How does a small helical binder hold a surface where oily side chains sit right beside lysines and arginines? It has to cover the hydrophobic groups without stranding the charges. The target here is a bacteriophage CI repressor N-terminal domain-containing protein from Arcobacteraceae, possibly just one domain of it, and the binder is a 66-residue minibinder. All structures and binding effects below are model predictions, so experiments might show something different.

Target sequence: MRIMSIVIAIKRFKMRKFDDILSRLYELLGVTKDTEFCNRYNVKANTLSTWKKRNTIPYELIVEISQNENFSLDYILKGQTQKNIVNYKEELLKTIDSLNNNEIKYLYYIAKSKELENGKDID

Starting binder: SEEKMREIVSLITQITPIMIQIEALEEKFQRNAGSGKIDPDDARLVDRLWELLNIKSDRLEEVVAS

The predicted pose of the binder on its target:
Amino acid sequence: MRIMSIVIAIKRFKMRKFDDILSRLYELLGVTKDTEFCNRYNVKANTLSTWKKRNTIPYELIVEISQNENFSLDYILKGQTQKNIVNYKEELLKTIDSLNNNEIKYLYYIAKSKELENGKDID
Amino acid sequence: SEEKMREIVSLITQITPIMIQIEALEEKFQRNAGSGKIDPDDARLVDRLWELLNIKSDRLEEVVAS
Repeated sequence: MRIMSIVIAIKRFKMRKFDDILSRLYELLGVTKDTEFCNRYNVKANTLSTWKKRNTIPYELIVEISQNENFSLDYILKGQTQKNIVNYKEELLKTIDSLNNNEIKYLYYIAKSKELENGKDID
Repeated sequence: SEEKMREIVSLITQITPIMIQIEALEEKFQRNAGSGKIDPDDARLVDRLWELLNIKSDRLEEVVAS
């Protein structure tokens, strides 16, 4: 069902939450316990617990760790592997194949407006 | 139901720009990683965008499941 496909895509985006980021960060650091991570980076245990509970992403800390350890920030934040990369152009073309003519016209004018905004077609 | 479908489409329409903005801010953080610092306004914005995303996506799951 097409509704379920987009709901799954949104769920996958949400799985880039702090818990998922932390799991990948632990993997790269070789850390298995929260106490080990907290001691290593001077993070209070209740602060880490709060980040997990509220889904707060401490971007400054993550960027600092990634820089100091020379980790891929893109992997840590997004969890992207070669297998998980979405080809949005290809997926958009598939969706267009299922739309009626009026819906296609609507998307065409949206795309043209973006093209003009980027300065690619002055005519 | 039509009302259910209308709410689903509305939620997806609201969620899409939120996800795009989060990715744009994360790309900015990657470009500026050499400085090790994040603009406080950007940090507050991305936190708020995640909060909004969670609220709307939770509602979407509720509506789809109902």

At the start, the binder's first helix runs along target I3, I6, I10 and F13 toward R16 and Y59. Its second helix returns past target F13, K14, K11 and V7. Each trial modifies the incumbent, meaning the best design so far. Substitutions are always in the binder, and they come in groups, which limits what we can attribute to any one.

Trial 1 substitutes E to K at position 26 and D to F at position 47. Predicted affinity is far lower than the incumbent's, and the model cannot place the variant reliably. Binder E26 has a salt bridge to target R16, a hydrogen bond to Y59, and packing against Y59 and L77. Lysine plausibly replaces attraction to R16 with repulsion. Binder D47 only grazes the target, but its substitution may matter too.

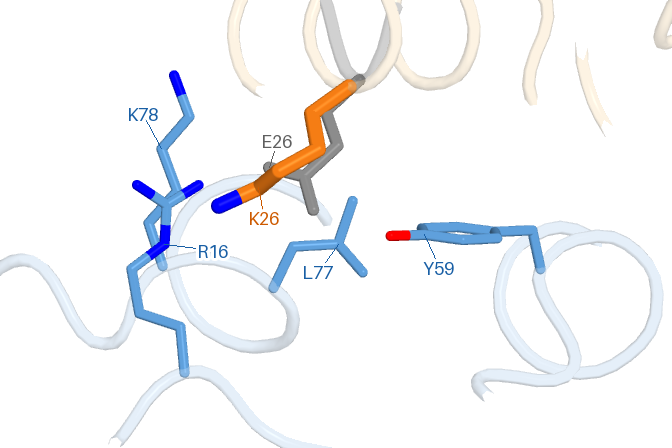
E to K at position 26, overlaid on the earlier pose near target R16, Y59, L77 and K78, with the old side chain gray, the new one orange and target residues blue. The close-ups each come from a single predicted structure, whose polar contacts are dashed; the text counts only contacts that most of the models share.

Trial 2 brings us to I to Y at position 15 and I to L at position 22. The pair is predicted to hurt binding badly, leaving no dependable pose. These first-helix isoleucines rest on target I10 and F13, respectively. Tyrosine adds bulk and a hydroxyl, while leucine moves a branch point, so either could spoil a close hydrophobic fit.

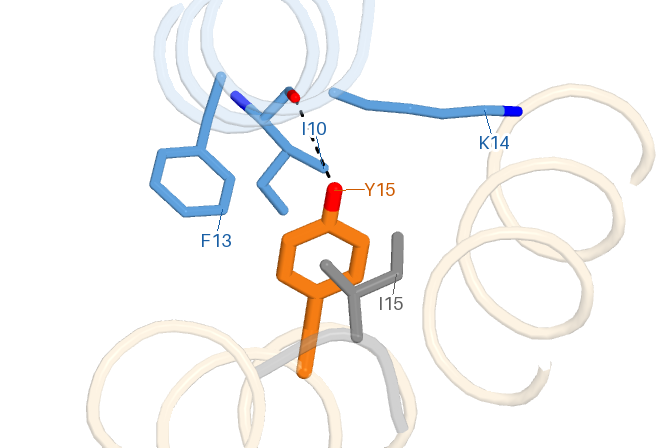
I to Y at position 15, with target I10, F13 and K14.

Trial 3 combines I to S at position 8, I to M at position 22 and S to Q at position 57. The modelled binder is likely much looser than the incumbent, and its placement is uncertain. The original residues cover target I3, cover F13 and hydrogen-bond to K14, respectively. Serine's smaller hydrophobic surface is one possible cause, but three separate spots change at once.

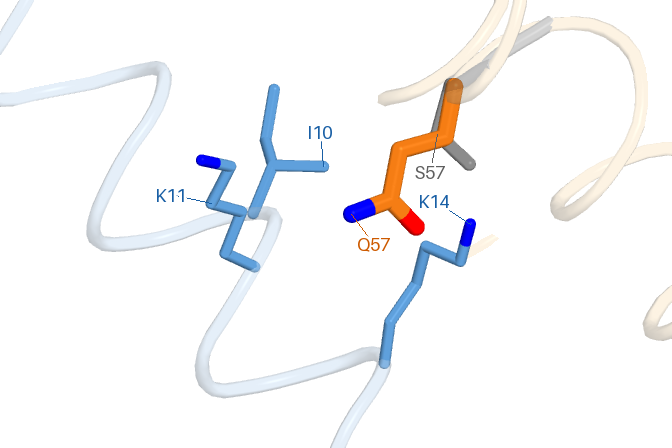
S to Q at position 57, overlaid on the earlier pose beside target I10, K11 and K14.

In trial 4, I to R at position 12, M to F at position 19 and E to W at position 26 are expected to lower affinity sharply. No trustworthy complex emerges. Arginine puts a charge where binder I12 meets target I6, and a rigid ring replaces the flexible M19 over target I10 and F13. Tryptophan also gives up the salt bridge to target R16. Any of these could be costly.

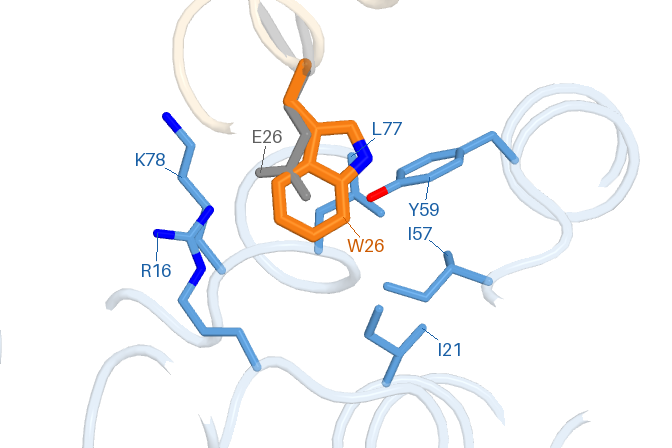
E to W at position 26, overlaid on the earlier pose among target R16, I57, Y59, L77 and K78.

For trial 5, with G to D at position 34 and V to E at position 46, predicted affinity improves greatly. Binder G34, in the loop, skims target Q67, and V46, in the second helix, lies against target Y59. Neither replacement makes a steady contact in this model.

Elsewhere, binder E23 gains a salt bridge to target K78, Q30 reaches L77 and A33 meets Y59, while E23 leaves target F13 and E26 leaves Y59. Added negative charge may suit this basic site, though the contacts do not clearly explain the gain. Both substitutions are carried forward.

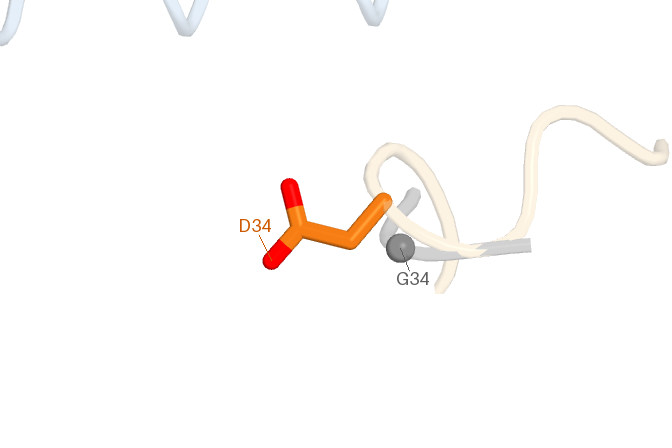
G to D at position 34, with the old binder overlaid on the new pose and no target residue near enough to draw.

Trial 6 makes F to L at position 29 and G to T at position 36. The variant's predicted grip is far looser than before. Leucine still touches target Y59, threonine loses glycine's faint contact with target E60, and binder E27 loses its salt bridge to target K78. Leucine may cover the tyrosine less well than an aromatic ring does, or threonine may strain the loop.

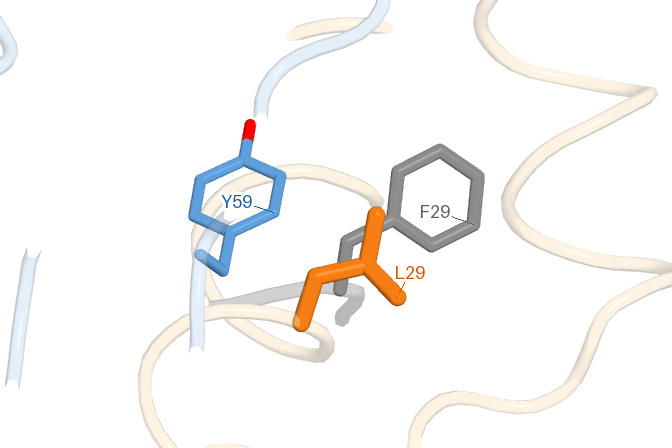
F to L at position 29, beside target Y59.

With W to M at position 50 and D to N at position 58, trial 7 has much lower computed affinity. Binder W50 spreads across target F13, K14, R16 and K17, whereas methionine merely brushes K14 and N55. Position 58 is marginal to target K14 either way. Some packing appears elsewhere, but the salt bridges to target K78 disappear. I suspect the lost indole most, since its broad face suits both an aromatic neighbour and long basic side chains.

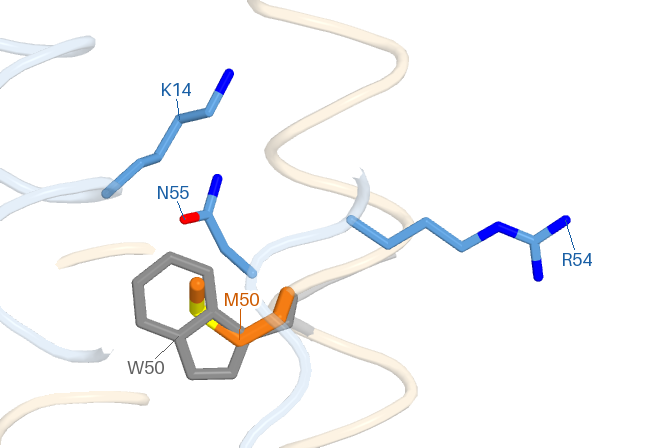
W to M at position 50, with the old binder overlaid on the new pose near target K14, R54 and N55.

Trial 8 concerns M to Q at position 5, M to Y at position 19 and A to R at position 33. Together they are predicted to hurt binding severely, and the model settles on no convincing arrangement. The methionines cover target I3 and the I10/F13 patch, where polar groups may be unwelcome. Binder A33 sits against target Y59, possibly with too little room for arginine.

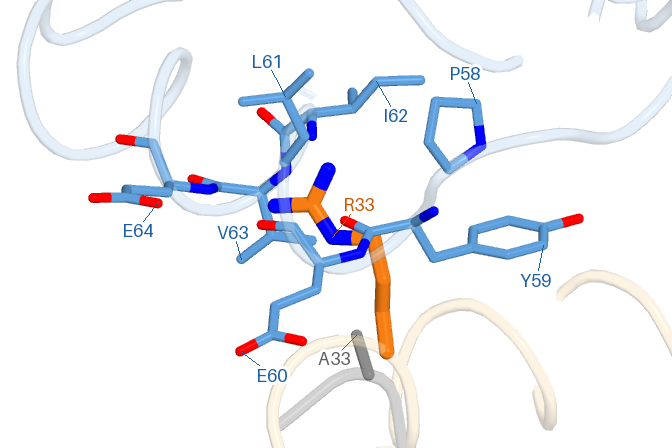
A to R at position 33, overlaid on the earlier pose near target Y59, E60 and V63.

Trial 9 pairs S to E at position 57 with E to M at position 61. This binder is predicted to be about on par with the incumbent. Glutamate 57 trades a hydrogen bond to target K14 for a salt bridge, and packs against K14 and I10. Methionine 61 keeps target V7 but gives up K11. The bridges to target K78 and binder L60's contact with target V7 also go. Gains and losses may cancel, and the incumbent stays.

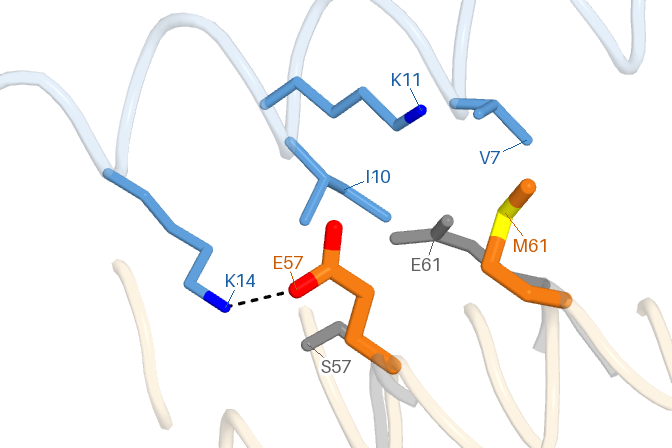
S to E at position 57 and E to M at position 61, with target V7, I10, K11 and K14.

In trial 10, I to F at position 15 and L to I at position 53 are expected to cut affinity heavily, with no reliable pose to inspect. The originals lie on target I10 and F13, respectively. Both replacements are hydrophobic, which suggests that shape matters here as well. The ring may be too large, or isoleucine's branch near the backbone may fit the second helix poorly.

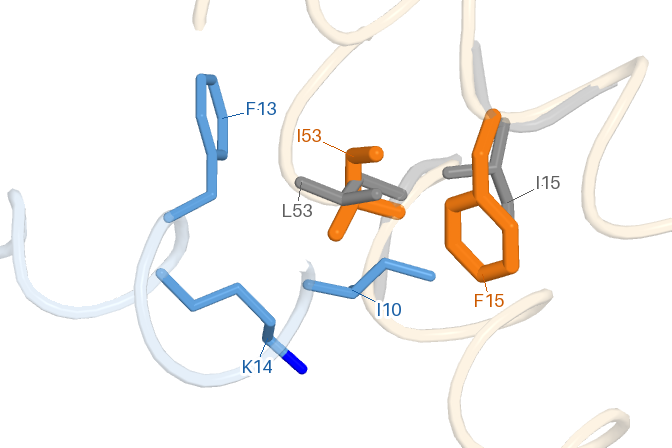
L to I at position 53 and I to F at position 15, overlaid on the earlier pose with target I10, F13 and K14.

For trial 11, with N to V at position 54, L to R at position 60 and E to M at position 61, predicted affinity declines steeply. The binding mode is unresolved. Valine cannot reproduce binder N54's hydrogen bond to target K14, and arginine puts a charge where L60 covers target V7. Since methionine 61 is tolerated in trial 9, the other two look more suspect, although glutamate 57 may compensate in that variant.

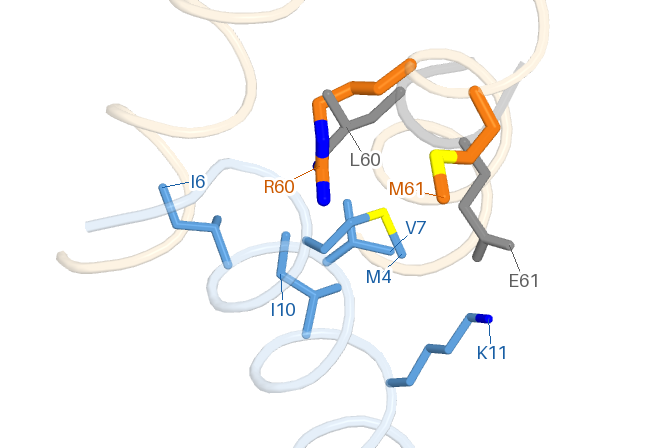
E to M at position 61 and L to R at position 60, overlaid on the earlier pose near target M4, I6, V7, I10 and K11.

Trial 12 uses L to K at position 53 and E to A at position 61. Its modelled grip is much looser, and no credible pose results. Lysine replaces a hydrophobic contact on target F13 with a positive charge near K14. Alanine cannot keep glutamate's salt bridge to target K11 and offers V7 less surface. Both changes make the binder more positive opposite a basic helix, a plausible liability.

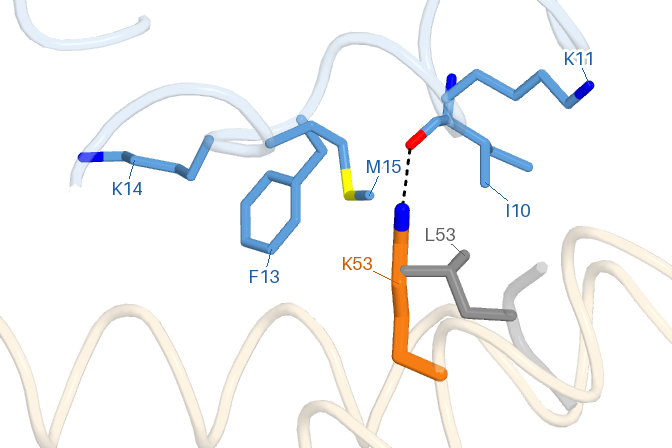
L to K at position 53, with target I10, K11, F13 and K14.

Trial 13, G to N at position 36 and N to D at position 54, has higher predicted affinity than the incumbent. Asparagine 36 makes no lasting contact, where glycine grazes target E60. At position 54, a hydrogen bond to target K14 becomes salt bridges to K14 and K17. Adding charge with almost no change in size is the likeliest explanation, though it is not tested alone. The bridges to target K78 vanish here too, so they seem dispensable. This variant becomes the incumbent.

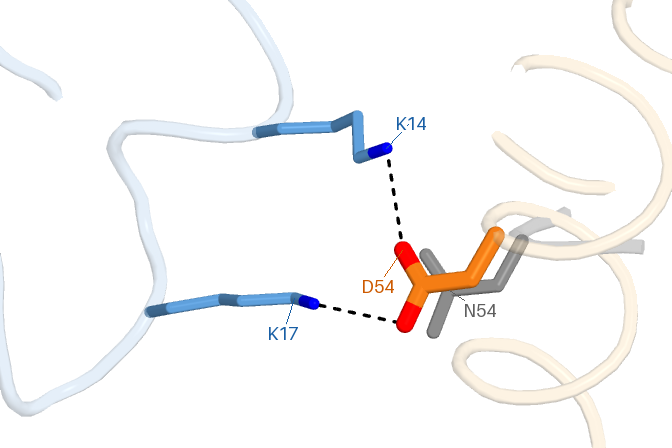
N to D at position 54, with target K14 and K17.

Trial 14 takes up E to D at position 23, E to I at position 26 and D to P at position 47. The set is predicted to help binding. The shorter acid at position 23 keeps its salt bridge to target R16 and now packs on F13. Isoleucine 26 exchanges its predecessor's bridge for packing against target R16 and Y59. Proline 47 has no steady contact, where aspartate just reaches target R54.

Binder Q30 also picks up target L73, and A33 shifts from target Y59 to E60 and V63. My reading is that one nearby acid satisfies R16, freeing position 26 for hydrophobic packing. All three substitutions are kept.

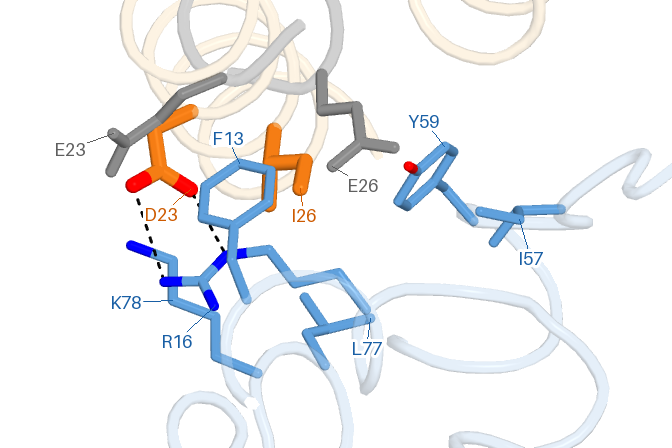
E to I at position 26 and E to D at position 23, with target F13, R16, Y59, L77 and K78.

Trial 15 makes E to Y at position 27 and D to S at position 34. The binder is computed to be looser than the incumbent. In the incumbent's model, E27 again bridges to target K78, and D34 hydrogen-bonds to target Q67. Tyrosine finds no steady partner, and serine only skims target V63 and Q67. Losing those polar contacts, or the negative charge itself, could account for the decline.

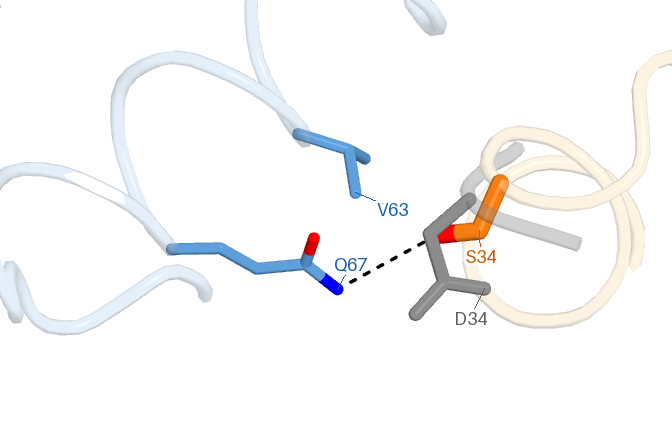
D to S at position 34, near target V63 and Q67.

In trial 16, W to Q at position 50 and S to W at position 57 are expected to lower affinity drastically, and the pose becomes unreliable. Glutamine cannot match the indole's coverage of target F13, K14, R16 and K17. The new tryptophan replaces a small hydrogen-bonding partner of target K14 and may crowd it. As in trial 7, removing W50 accompanies a large predicted loss.

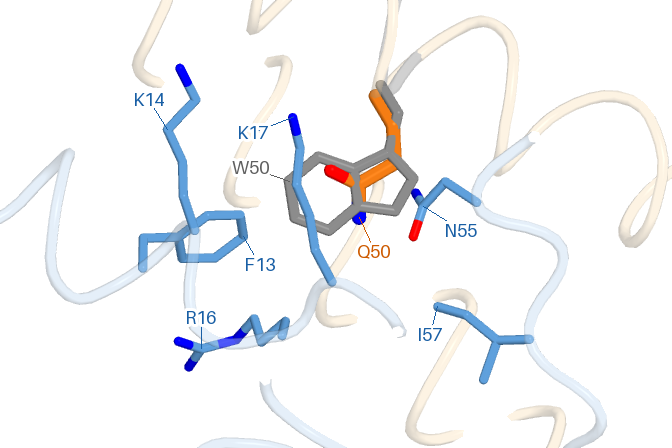
W to Q at position 50, overlaid on the earlier pose with target F13, K14, R16 and K17.

For trial 17, with D to E at position 23, I to Q at position 26 and V to I at position 64, predicted affinity declines. Position 23 keeps target F13 and the R16 bridge, and position 64 still covers target I3. Glutamine 26 hydrogen-bonds to target Y59 and R16, including the latter's backbone, but no longer packs on Y59.

Binder A33 and W50 gain contacts, while D58 loses its bridge to target K14 and L60 leaves V7. New hydrogen bonds must repay the cost of shedding water, and these may be worth less than isoleucine's packing.

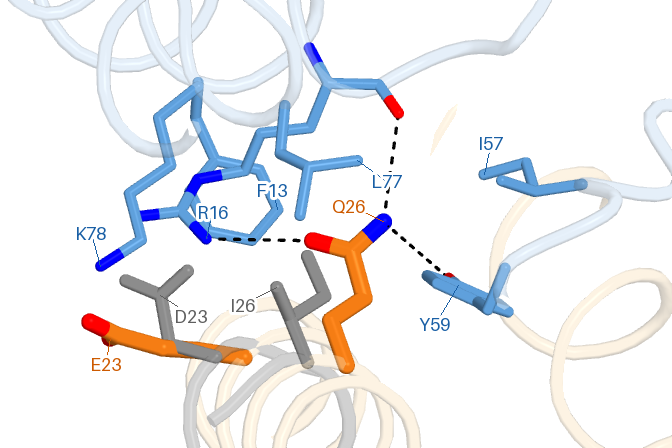
I to Q at position 26 and D to E at position 23, with target F13, R16, Y59, L77 and K78.

Trial 18 combines I to T at position 15, Q to R at position 30 and D to Y at position 54. The predicted grip is far looser than before. Threonine scarcely reaches target I10, and tyrosine rests on K14 without aspartate's bridges to K14 and K17. Arginine keeps target L73 and L77 and adds a bridge to D74. Binder D23 gains target K78, and E61 switches from K11 to K14. The new ion pairs apparently cannot offset the losses at positions 15 and 54.

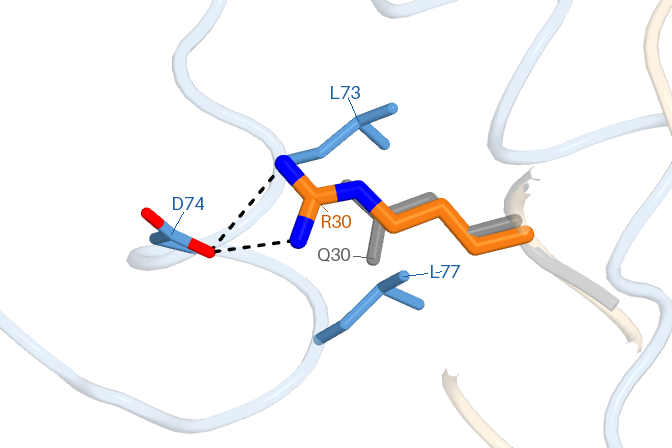
Q to R at position 30, with target L73, D74 and L77.

The best design overall is the one from trial 14, which retains the substitutions from trials 5 and 13. It has a confidently modelled interface and is predicted to bind far better than the start. In this complex, binder E46 hydrogen-bonds to and packs against target Y59, contacts absent when it is first introduced.

Final binder: SEEKMREIVSLITQITPIMIQIDALIEKFQRNADSNKIDPDDARLEPRLWELLDIKSDRLEEVVAS

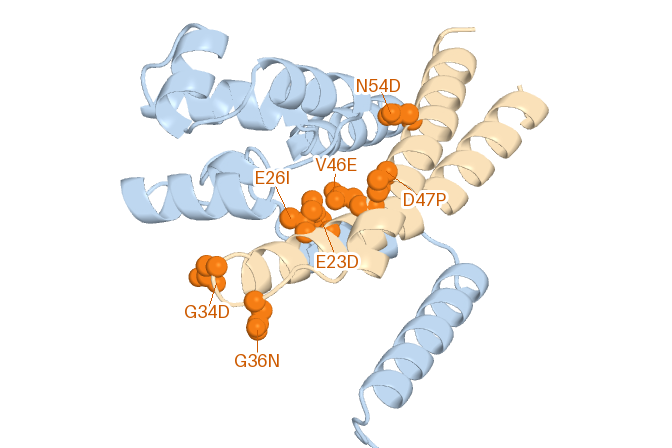
The final complex, with the target pale blue, the binder pale orange and side chains that differ from the start shown as orange spheres.

For this target, the predictions favor a closely fitted hydrophobic strip bordered by acids. Binder M5, I8, I12, I15, M19, I22, L53, L60 and V64 supply aliphatic cover for target I3, I6, V7, I10 and F13. Tryptophan at position 50 spans target F13 and its basic neighbours, while F29 and I26 provide aromatic and aliphatic packing on target Y59.

Around that strip, the favored design has D23 opposite target R16, D54 between target K14 and K17, and D34 and E46 toward target Q67 and Y59. Positions 57 and 61 have some latitude, at least when an acid is gained at one as it is lost at the other.

The predictions disfavor replacing W50, putting aromatic rings at positions 15 or 19, introducing polar or positive side chains into the strip, and removing the acid at position 54. Even conservative hydrophobic swaps deserve caution. Each of these preferences is inferred from grouped substitutions, so the overall pattern is firmer than the verdict on any single residue.